Side-chain variants of a minibinder against an archaeal DtxR-type protein

The target is an archaeal protein containing a DtxR-type helix-turn-helix domain, and the sequence used here may be only one domain of it. The site consists mostly of loops, bordered by residues from neighboring helices.

Target sequence: MTTERDEDYLKIIASIVEEKGYAKVKDVANELELGPSTVTGMFKKLDKEGYINYEKYGGVTLTEKGMEIARKTREKYSMLKDFLMHLGIDEKTAEEDACKIEHILNPKTAQALKKFIEFTDKEDESRIWIEHFRYFVQTGEYISCSPENRDKCPVHGKGN

Starting sequence of the 88-residue minibinder: LKRQIRETKRQIHRVMAKIDRVARKIEAFRKKMRKLEAQGKTGDPEYLRLARRVARLKRIRYGLTYELQKLFQRLKYLRRQLAIAEAQ

This is the structural model for those sequences.
């Protein structure tokens, strides 16, 4: 069973490998804002447990086992971040909150959040509803509009 | 075993150097692409050409990362065999 800390490392390693082809101690240390000795200690643990391939003075890549865990963690992160932004939360705040919550979020809950986004994107009226919701988040003002008076809507009117 | 370990380490460093070169090329092309994106020129022939080059380089980098993974696995194997031999 992996810990929250294991998942954070594997997620970050996966991201660096995708961007650069392999990861170094300093890349991960900089990203996590940790000392190199702390990162090296965790690399040795993850290597011993079969989640990464680690060569001291060299680099790090993921094993298949490590990639699967990183993938699952990133899926929960992505679903949660996308949901928060869908509600009108700015990207930076959504990233911070998703990072904090992802480790405790049940996959069933994450999937429901993804389904909510999909559902609200199905029809024009659903998208209009979510845009009114974001307006409510920003202003505290409840509004709605119909096709007949949409031109006068504070959110969907031609002057907006 | 020690000679094989040293050779495998050298191969790892050579593959890492290749990955570093490919990564730098990708970043240079992505930088040009970002400028074109800011100008709204994502349909331009130059942008599409850069996108194809980046895609090709990413496939090459993926293959090199796979080679690196195999070399790491070989290094782990050789180190285990050396430890067994030295314990006898």
């Amino acid at each position: 069973m992996t810990t929250e800390r294991d998942e954070d490392y594997l997620k970050i390693i996966a991201s660096i490998v995708e961007e650069k082809g392999y990861a170094k101690v300093k890349d991960v240390a900089n990203e996590l804002e940790l000392g190199p000795s702390t990162v090296t200690g965790m690399f040795k643990k993850l290597d011993k447990e079969g989640y990464i391939n680690y060569e001291k003075y060299g680099g790090v890549t993921l094993t298949e086992k490590g990639m699967e865990i990183a993938r699952k963690t990133r899926e929960k992160y992505s679903m949660l971040k996308d949901f928060l932004m869908h509600l009108g939360i700015d990207e930076k705040t959504a990233e911070e909150d998703a990072c904090k919550i992802e480790h405790i979020l049940n996959p069933k809950t994450a999937q429901a959040l993804k389904k909510f986004i999909e559902f609200t994107d199905k029809e024009d009226e659903s998208r209009i509803w979510i845009e009114h919701f974001r307006y409510f988040v920003q202003t505290g003002e409840y509004i709605s509009c119909s096709p007949e008076n949409r031109d006068k809507c504070p959110v969907h009117g031609k002057g907006n | 075993l020690k000679r094989q370990i040293r050779e495998t380490k050298r191969q790892i460093h050579r593959v890492m150097a290749k990955i570093d070169r490919v990564a730098r090329k990708i970043e240079a092309f992505r930088k040009k692409m970002r400028k074109l994106e800011a100008q709204g020129k994502t349909g331009d022939p130059e942008y599409l050409r850069l996108a194809r080059r980046v895609a090709r380089l990413k496939r090459i980098r993926y293959g090199l990362t796979y080679e690196l993974q195999k070399l790491f696995q070989r290094l782990k194997y050789l180190r285990r065999q050396l430890a067994i031999a030295e314990a006898q």

All structures and binding outcomes described here are predictions, with no experimental measurement behind them. Each step is compared with the parent, meaning the best design up to that point.

At the start, Met16, Ile19 and Asp20 on the binder's first helix gather around target Tyr22. On the second helix, Arg61 and Thr65 meet the target stretch from Glu18 to Gly21, while Leu68, Gln69 and Phe72 surround target Thr61. Farther along, binder Lys76 and Arg79 form salt bridges with target Asp47 and Glu55, respectively.

The I19Y+R61Y variant's affinity for the target is estimated to be far lower than that of the starting design, which remains the parent. In the parent, binder Ile19 rests against target Gly21 and Tyr22, and binder Arg61 hydrogen-bonds to the backbone of target Glu18 and Glu19. The variant cannot be placed on the target with confidence. Bulky rings may fit poorly so near the target backbone, but neither swap can be blamed alone.

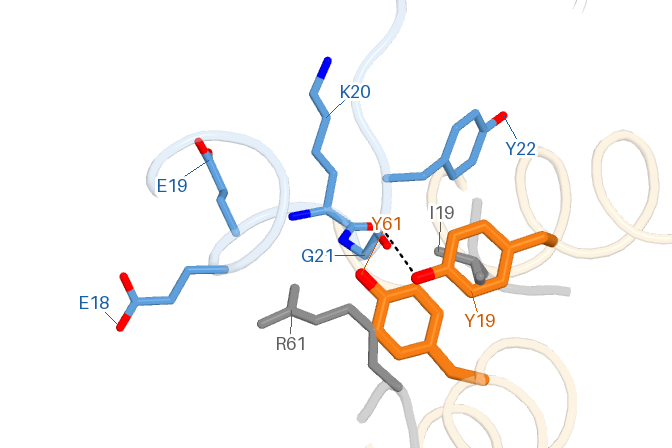
I19Y+R61Y is shown beside target Glu18 through Tyr22, with old side chains in gray, new ones in orange and target residues in blue. Dashes in these pictures mark polar contacts in a single prediction; some don't hold up in repeat predictions, and the text doesn't count them.

The predicted effect of F29A+R61M on binding is favorable, and this variant becomes the parent. Binder position 29, on the first helix, has no lasting contact with the target before or after. Met61 gives up the arginine's backbone hydrogen bonds but still lies against target Lys20 and Gly21, and the adjacent binder Tyr62 now touches target Glu18 and bonds to its backbone. An uncharged, flexible chain may sit more comfortably beside a lysine, although the step does not separate the two swaps.

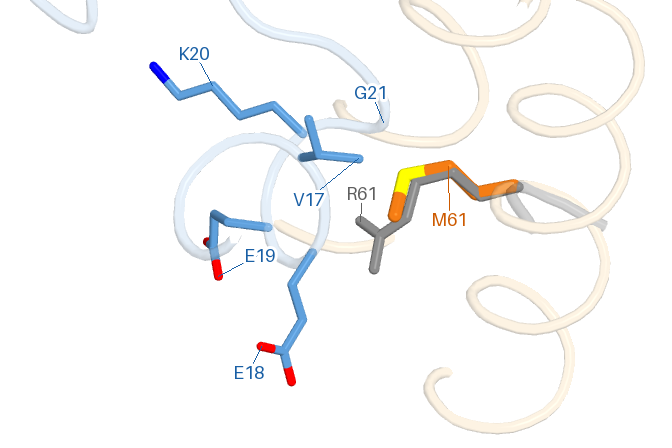
R61M is shown with target Val17 through Gly21.

After L68Y+F72N, the binder is expected to hold the target far more loosely than the parent does. On the second helix, Tyr68 keeps the leucine's contacts with target Tyr22 and Thr61. Asn72 reaches only target Glu55, whereas the phenylalanine also covers Asn53 and Thr61. The first helix gains contacts with target Glu19 and Lys20 while losing some packing at Gly58 and Tyr22, which suggests that the pair shifts the binder out of place.

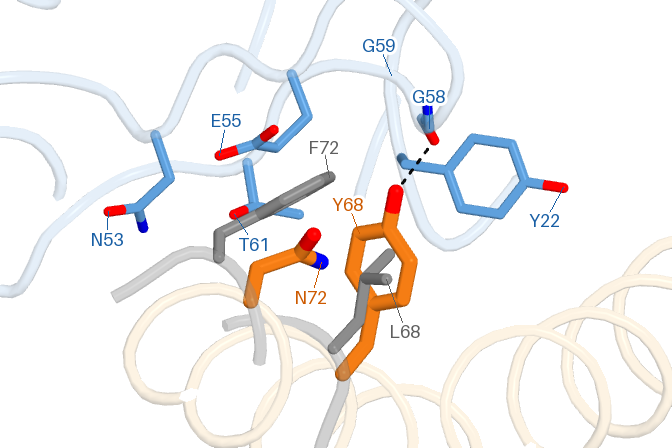
L68Y+F72N is shown with target Tyr22, Asn53, Glu55 and Thr61.

The M16H variant's estimated affinity is lower than the parent's. Like methionine, the histidine lies against target Tyr22 and Gly58, and it adds a hydrogen bond to the Gly58 backbone. The second helix picks up contacts with target Val60 and Glu55, but binder Gln69 lets go of target Thr61 and Leu62. The new bond apparently does not repay this rearrangement or the cost of burying a more polar group.

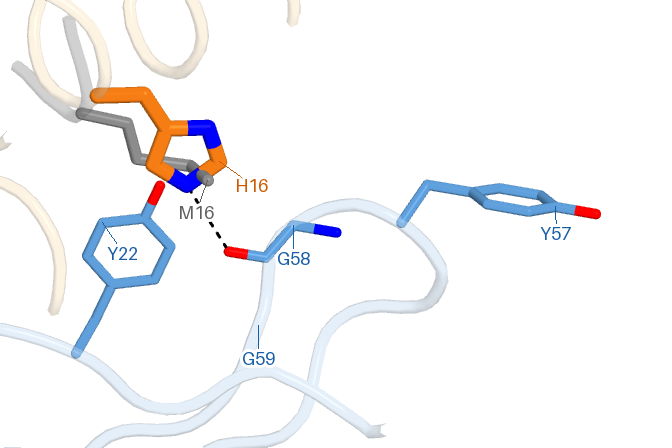
M16H is shown with target Tyr22, Tyr57, Gly58 and Gly59.

The computed effect of D20M on binding is strongly detrimental. Binder Asp20 both touches target Tyr22 and hydrogen-bonds to it, and with methionine in its place no reliable bound arrangement emerges. A carboxylate is a good acceptor for a tyrosine hydroxyl, so this bond probably helps to position the first helix.

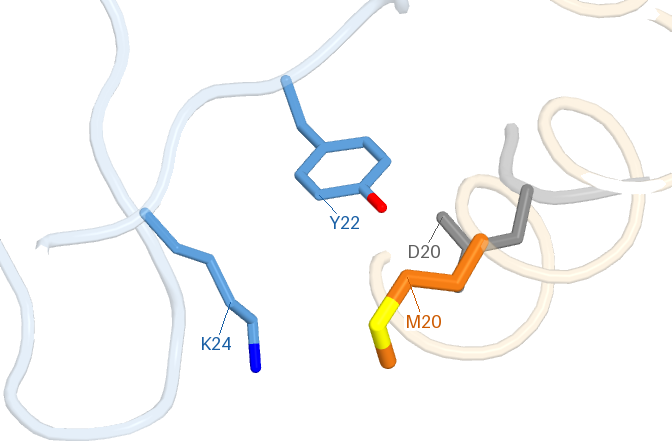
D20M is shown with target Tyr22 and Lys24.

With D20L+Q69M, the binder's modelled hold on the target is much looser than the parent's. These swaps remove the polar groups that link binder Asp20 to target Tyr22 and binder Gln69 to the backbone of target Leu62. The variant's placement is too uncertain for new contacts to be assigned. Given the previous step, losing the aspartate may be enough to explain the result, leaving the role of Met69 unknown.

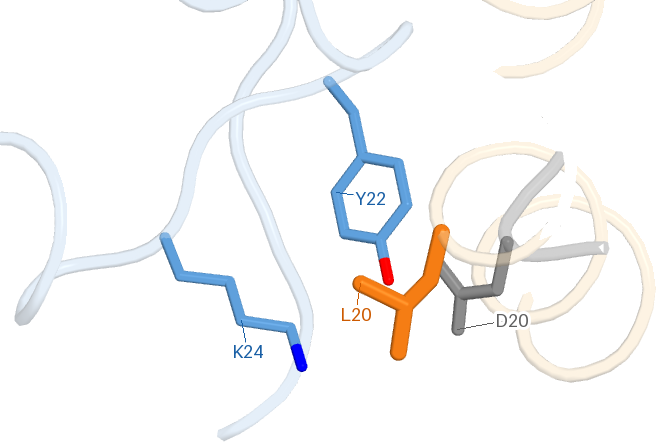
D20L is shown near target Tyr22 and Lys24, with the variant superimposed on the parent's pose.

The affinity of the F72K variant is estimated to fall far below that of the parent. Binder Lys72 retains contact with target Asn53 and Thr61, leaves Glu55, and hydrogen-bonds to the backbone of Gly58 and Gly59. Contacts along the first helix change much as they do with L68Y+F72N, and binder Tyr62 loses its bond to target Glu18. The new bonds may come at the price of a partly buried charge and a displaced binder.

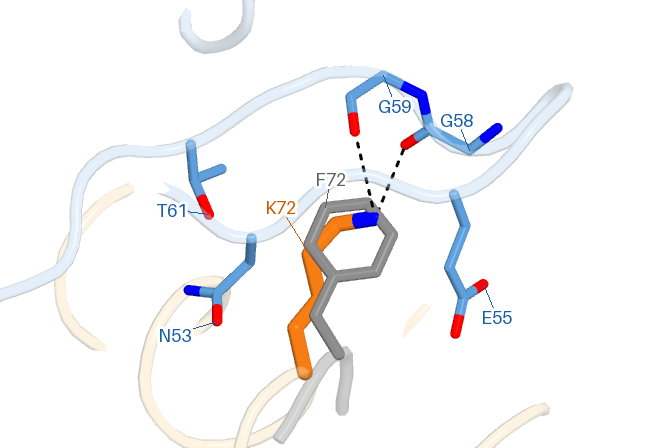
F72K is shown with target Asn53, Glu55, Gly58, Gly59 and Thr61.

I19Q has a detrimental effect on predicted binding. The glutamine preserves the isoleucine's contacts with target Gly21 and Tyr22 and adds a hydrogen bond to the Gly21 backbone. However, binder Thr65 loses its own bond to that glycine, and binder Tyr62 parts from target Glu18. The amide may simply compete for a backbone group that already has a partner.

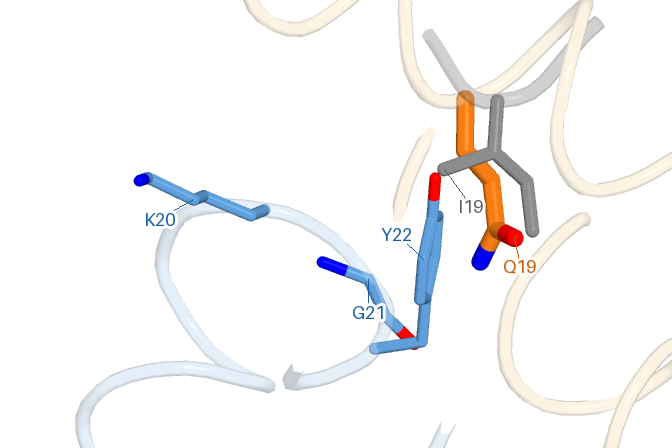
I19Q is shown with target Lys20, Gly21 and Tyr22.

After Y62W, the binder is predicted to hold the target about as tightly as the parent does, and the swap is not carried forward. Tryptophan at this second-helix position maintains the hydrogen bond to the backbone of target Glu18 but lacks the tyrosine's packing against that residue. That packing, at the rim of the site, seems to matter little.

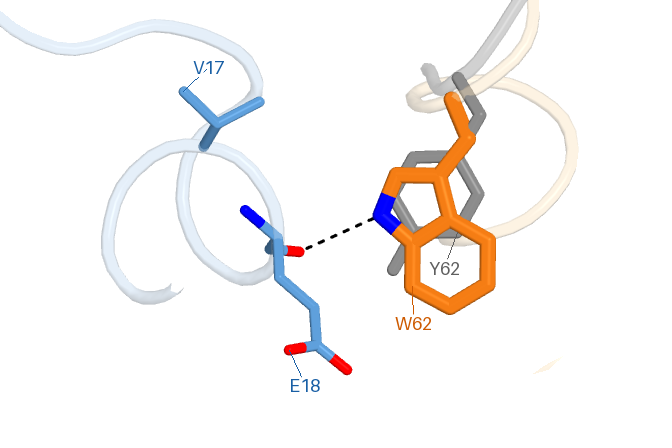
Y62W is shown with target Val17 and Glu18.

The M16K+D20F variant's affinity is estimated to be lower than that of the parent. Binder Lys16 stays against target Tyr22 and Gly58 and bonds to the Gly58 backbone, while Phe20 offers no stable contact to replace the aspartate's bond to Tyr22. Elsewhere, binder Lys58 gains salt bridges with target Glu18 and Glu19, but binder Tyr62 and Gln69 separate from target Glu18 and Thr61, respectively. The added polar contacts may explain why the penalty is milder than in the earlier variants lacking Asp20.

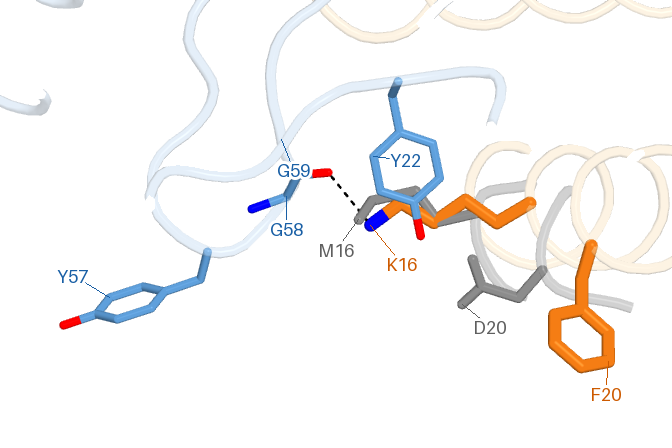
M16K+D20F is shown with target Tyr22, Tyr57, Gly58 and Gly59.

The modelled effect of F72Y+K76E on binding is severely detrimental. Binder Tyr72 still touches target Asn53 and Thr61, exchanging contact with Glu55 for a bond to the Gly59 backbone. Binder Lys76 only grazes target Asp47 in this parent, and Glu76 finds no consistent partner. Binder Lys9 gains a salt bridge with target Glu55, but Met61 and Tyr62 lose their contacts with target Gly21 and Glu18. The longer aromatic side chain, repulsion from Asp47, or both could be responsible.

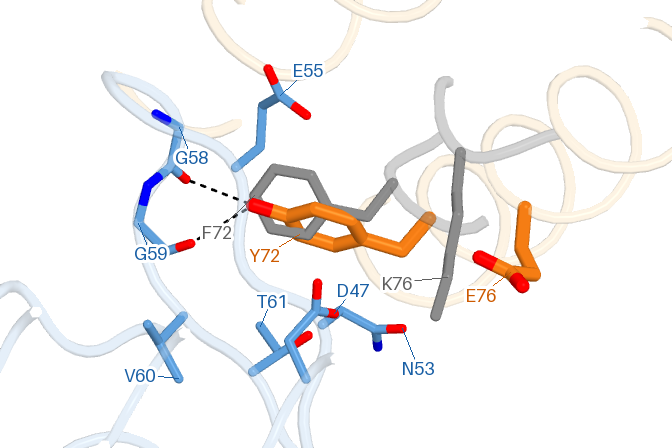
F72Y+K76E is shown with target Asp47, Asn53, Glu55, Gly59 and Thr61.

Following M61N+Q69S, the binder is expected to grip the target more loosely than the parent does. Binder Asn61 hardly reaches target Lys20 and Gly21, where methionine makes steady contact. Binder Ser69 bonds to target Thr61 but lacks the glutamine's link to the Leu62 backbone, and binder Tyr62 again leaves target Glu18. Both new side chains are shorter, so lost reach is a plausible cause at either position.

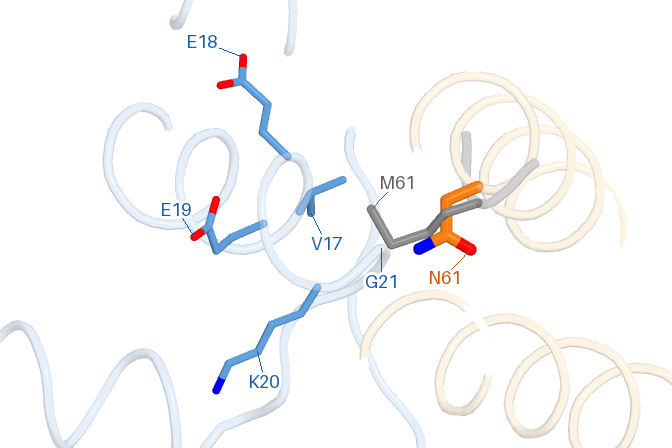
M61N is shown with target Val17 through Gly21.

The R79K variant's estimated affinity is close to that of the parent, which is retained. Lysine at this position, toward the end of the second helix, forms a salt bridge with target Glu55 just as arginine does. The positive charge appears to matter more than the group that carries it.

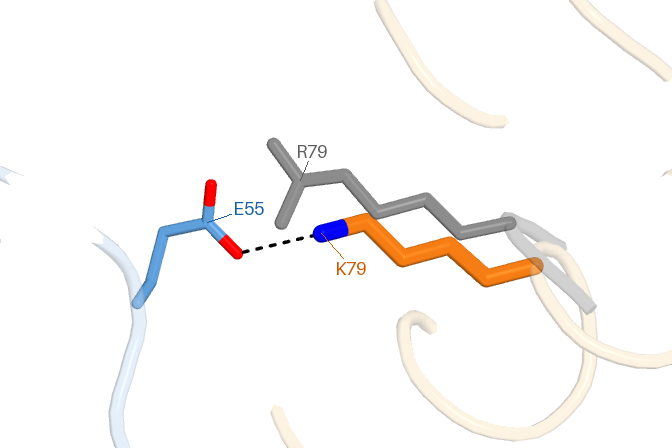
R79K is shown with target Glu55.

The effect of F72Q on binding is predicted to be favorable, and the variant becomes the new parent. Binder Gln72 stays against target Asn53 and replaces the ring's packing at Glu55 and Thr61 with hydrogen bonds to Thr61 and to the backbone of Gly58 and Gly59. This loop offers polar groups that phenylalanine cannot satisfy. Glutamine probably suits it by reaching farther than asparagine, without the charge of lysine or the bulk of tyrosine.

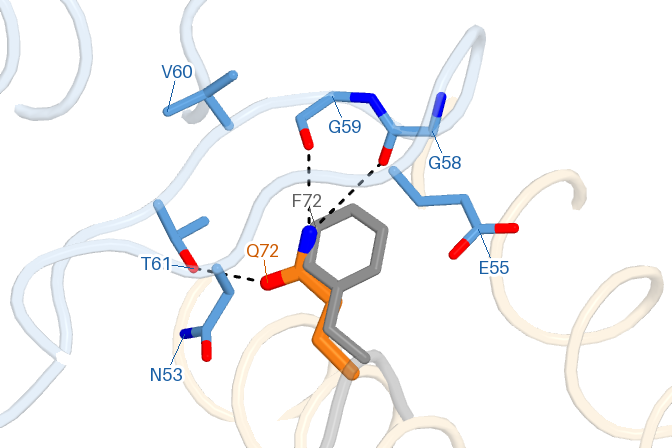
F72Q is shown with target Asn53, Glu55 and Gly58 through Thr61.

After Q69T, the binder's computed hold is about as tight as the parent's, and the swap is not kept. Binder Gln69 lies against target Thr61 and bonds to the Leu62 backbone, whereas threonine only brushes Asn53, Thr61 and Leu62. The contacts do not explain why this loss is tolerated.

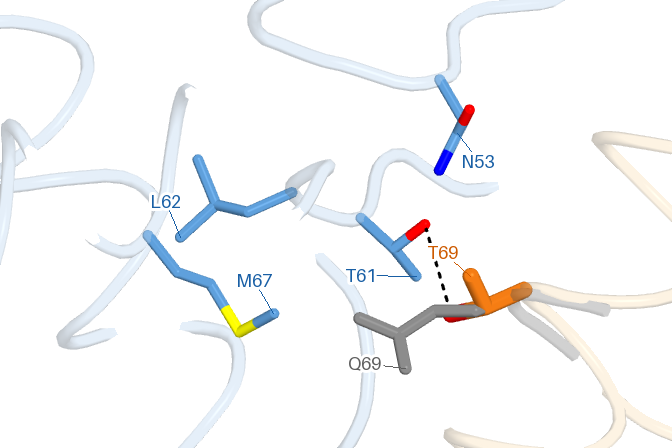
Q69T is shown with target Asn53, Thr61, Leu62 and Met67.

The best design overall carries F29A+R61M+F72Q. It is predicted to bind far better than the starting design, and its interface is modelled with confidence.

Final sequence: LKRQIRETKRQIHRVMAKIDRVARKIEAARKKMRKLEAQGKTGDPEYLRLARRVARLKRIMYGLTYELQKLQQRLKYLRRQLAIAEAQ

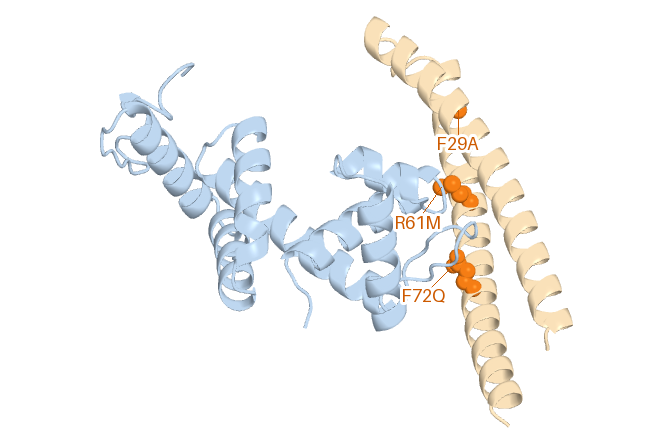
The final complex is shown with the target in pale blue, the binder in pale orange and the side chains changed by F29A+R61M+F72Q as orange spheres.

Against this target, the predictions favor a binder that encloses Tyr22 and pairs with the exposed backbone of the nearby loops. On the binder's first helix, this means nonpolar Met16 and Ile19 beside the tyrosine and Asp20 hydrogen-bonded to it. On the second helix, the clearest preference is for a long, neutral amide at position 72, facing target Gly58, Gly59 and Thr61. The favored design also has Met61 against target Lys20 and Gly21, though it is introduced only together with Ala29. Binder Thr65, Leu68 and Lys76 contact target Gly21, Tyr22 and Asp47, respectively, but none is tested alone. There is latitude for tyrosine or tryptophan at binder position 62, glutamine or threonine at 69, and arginine or lysine at 79.

The predictions disfavor hydrophobic replacements for binder Asp20, as well as histidine at 16, glutamine at 19 and lysine at 72. Each of the last three adds hydrogen bonding to the target backbone while disturbing contacts elsewhere, so a new polar contact appears to help only when the rest of the interface stays in place.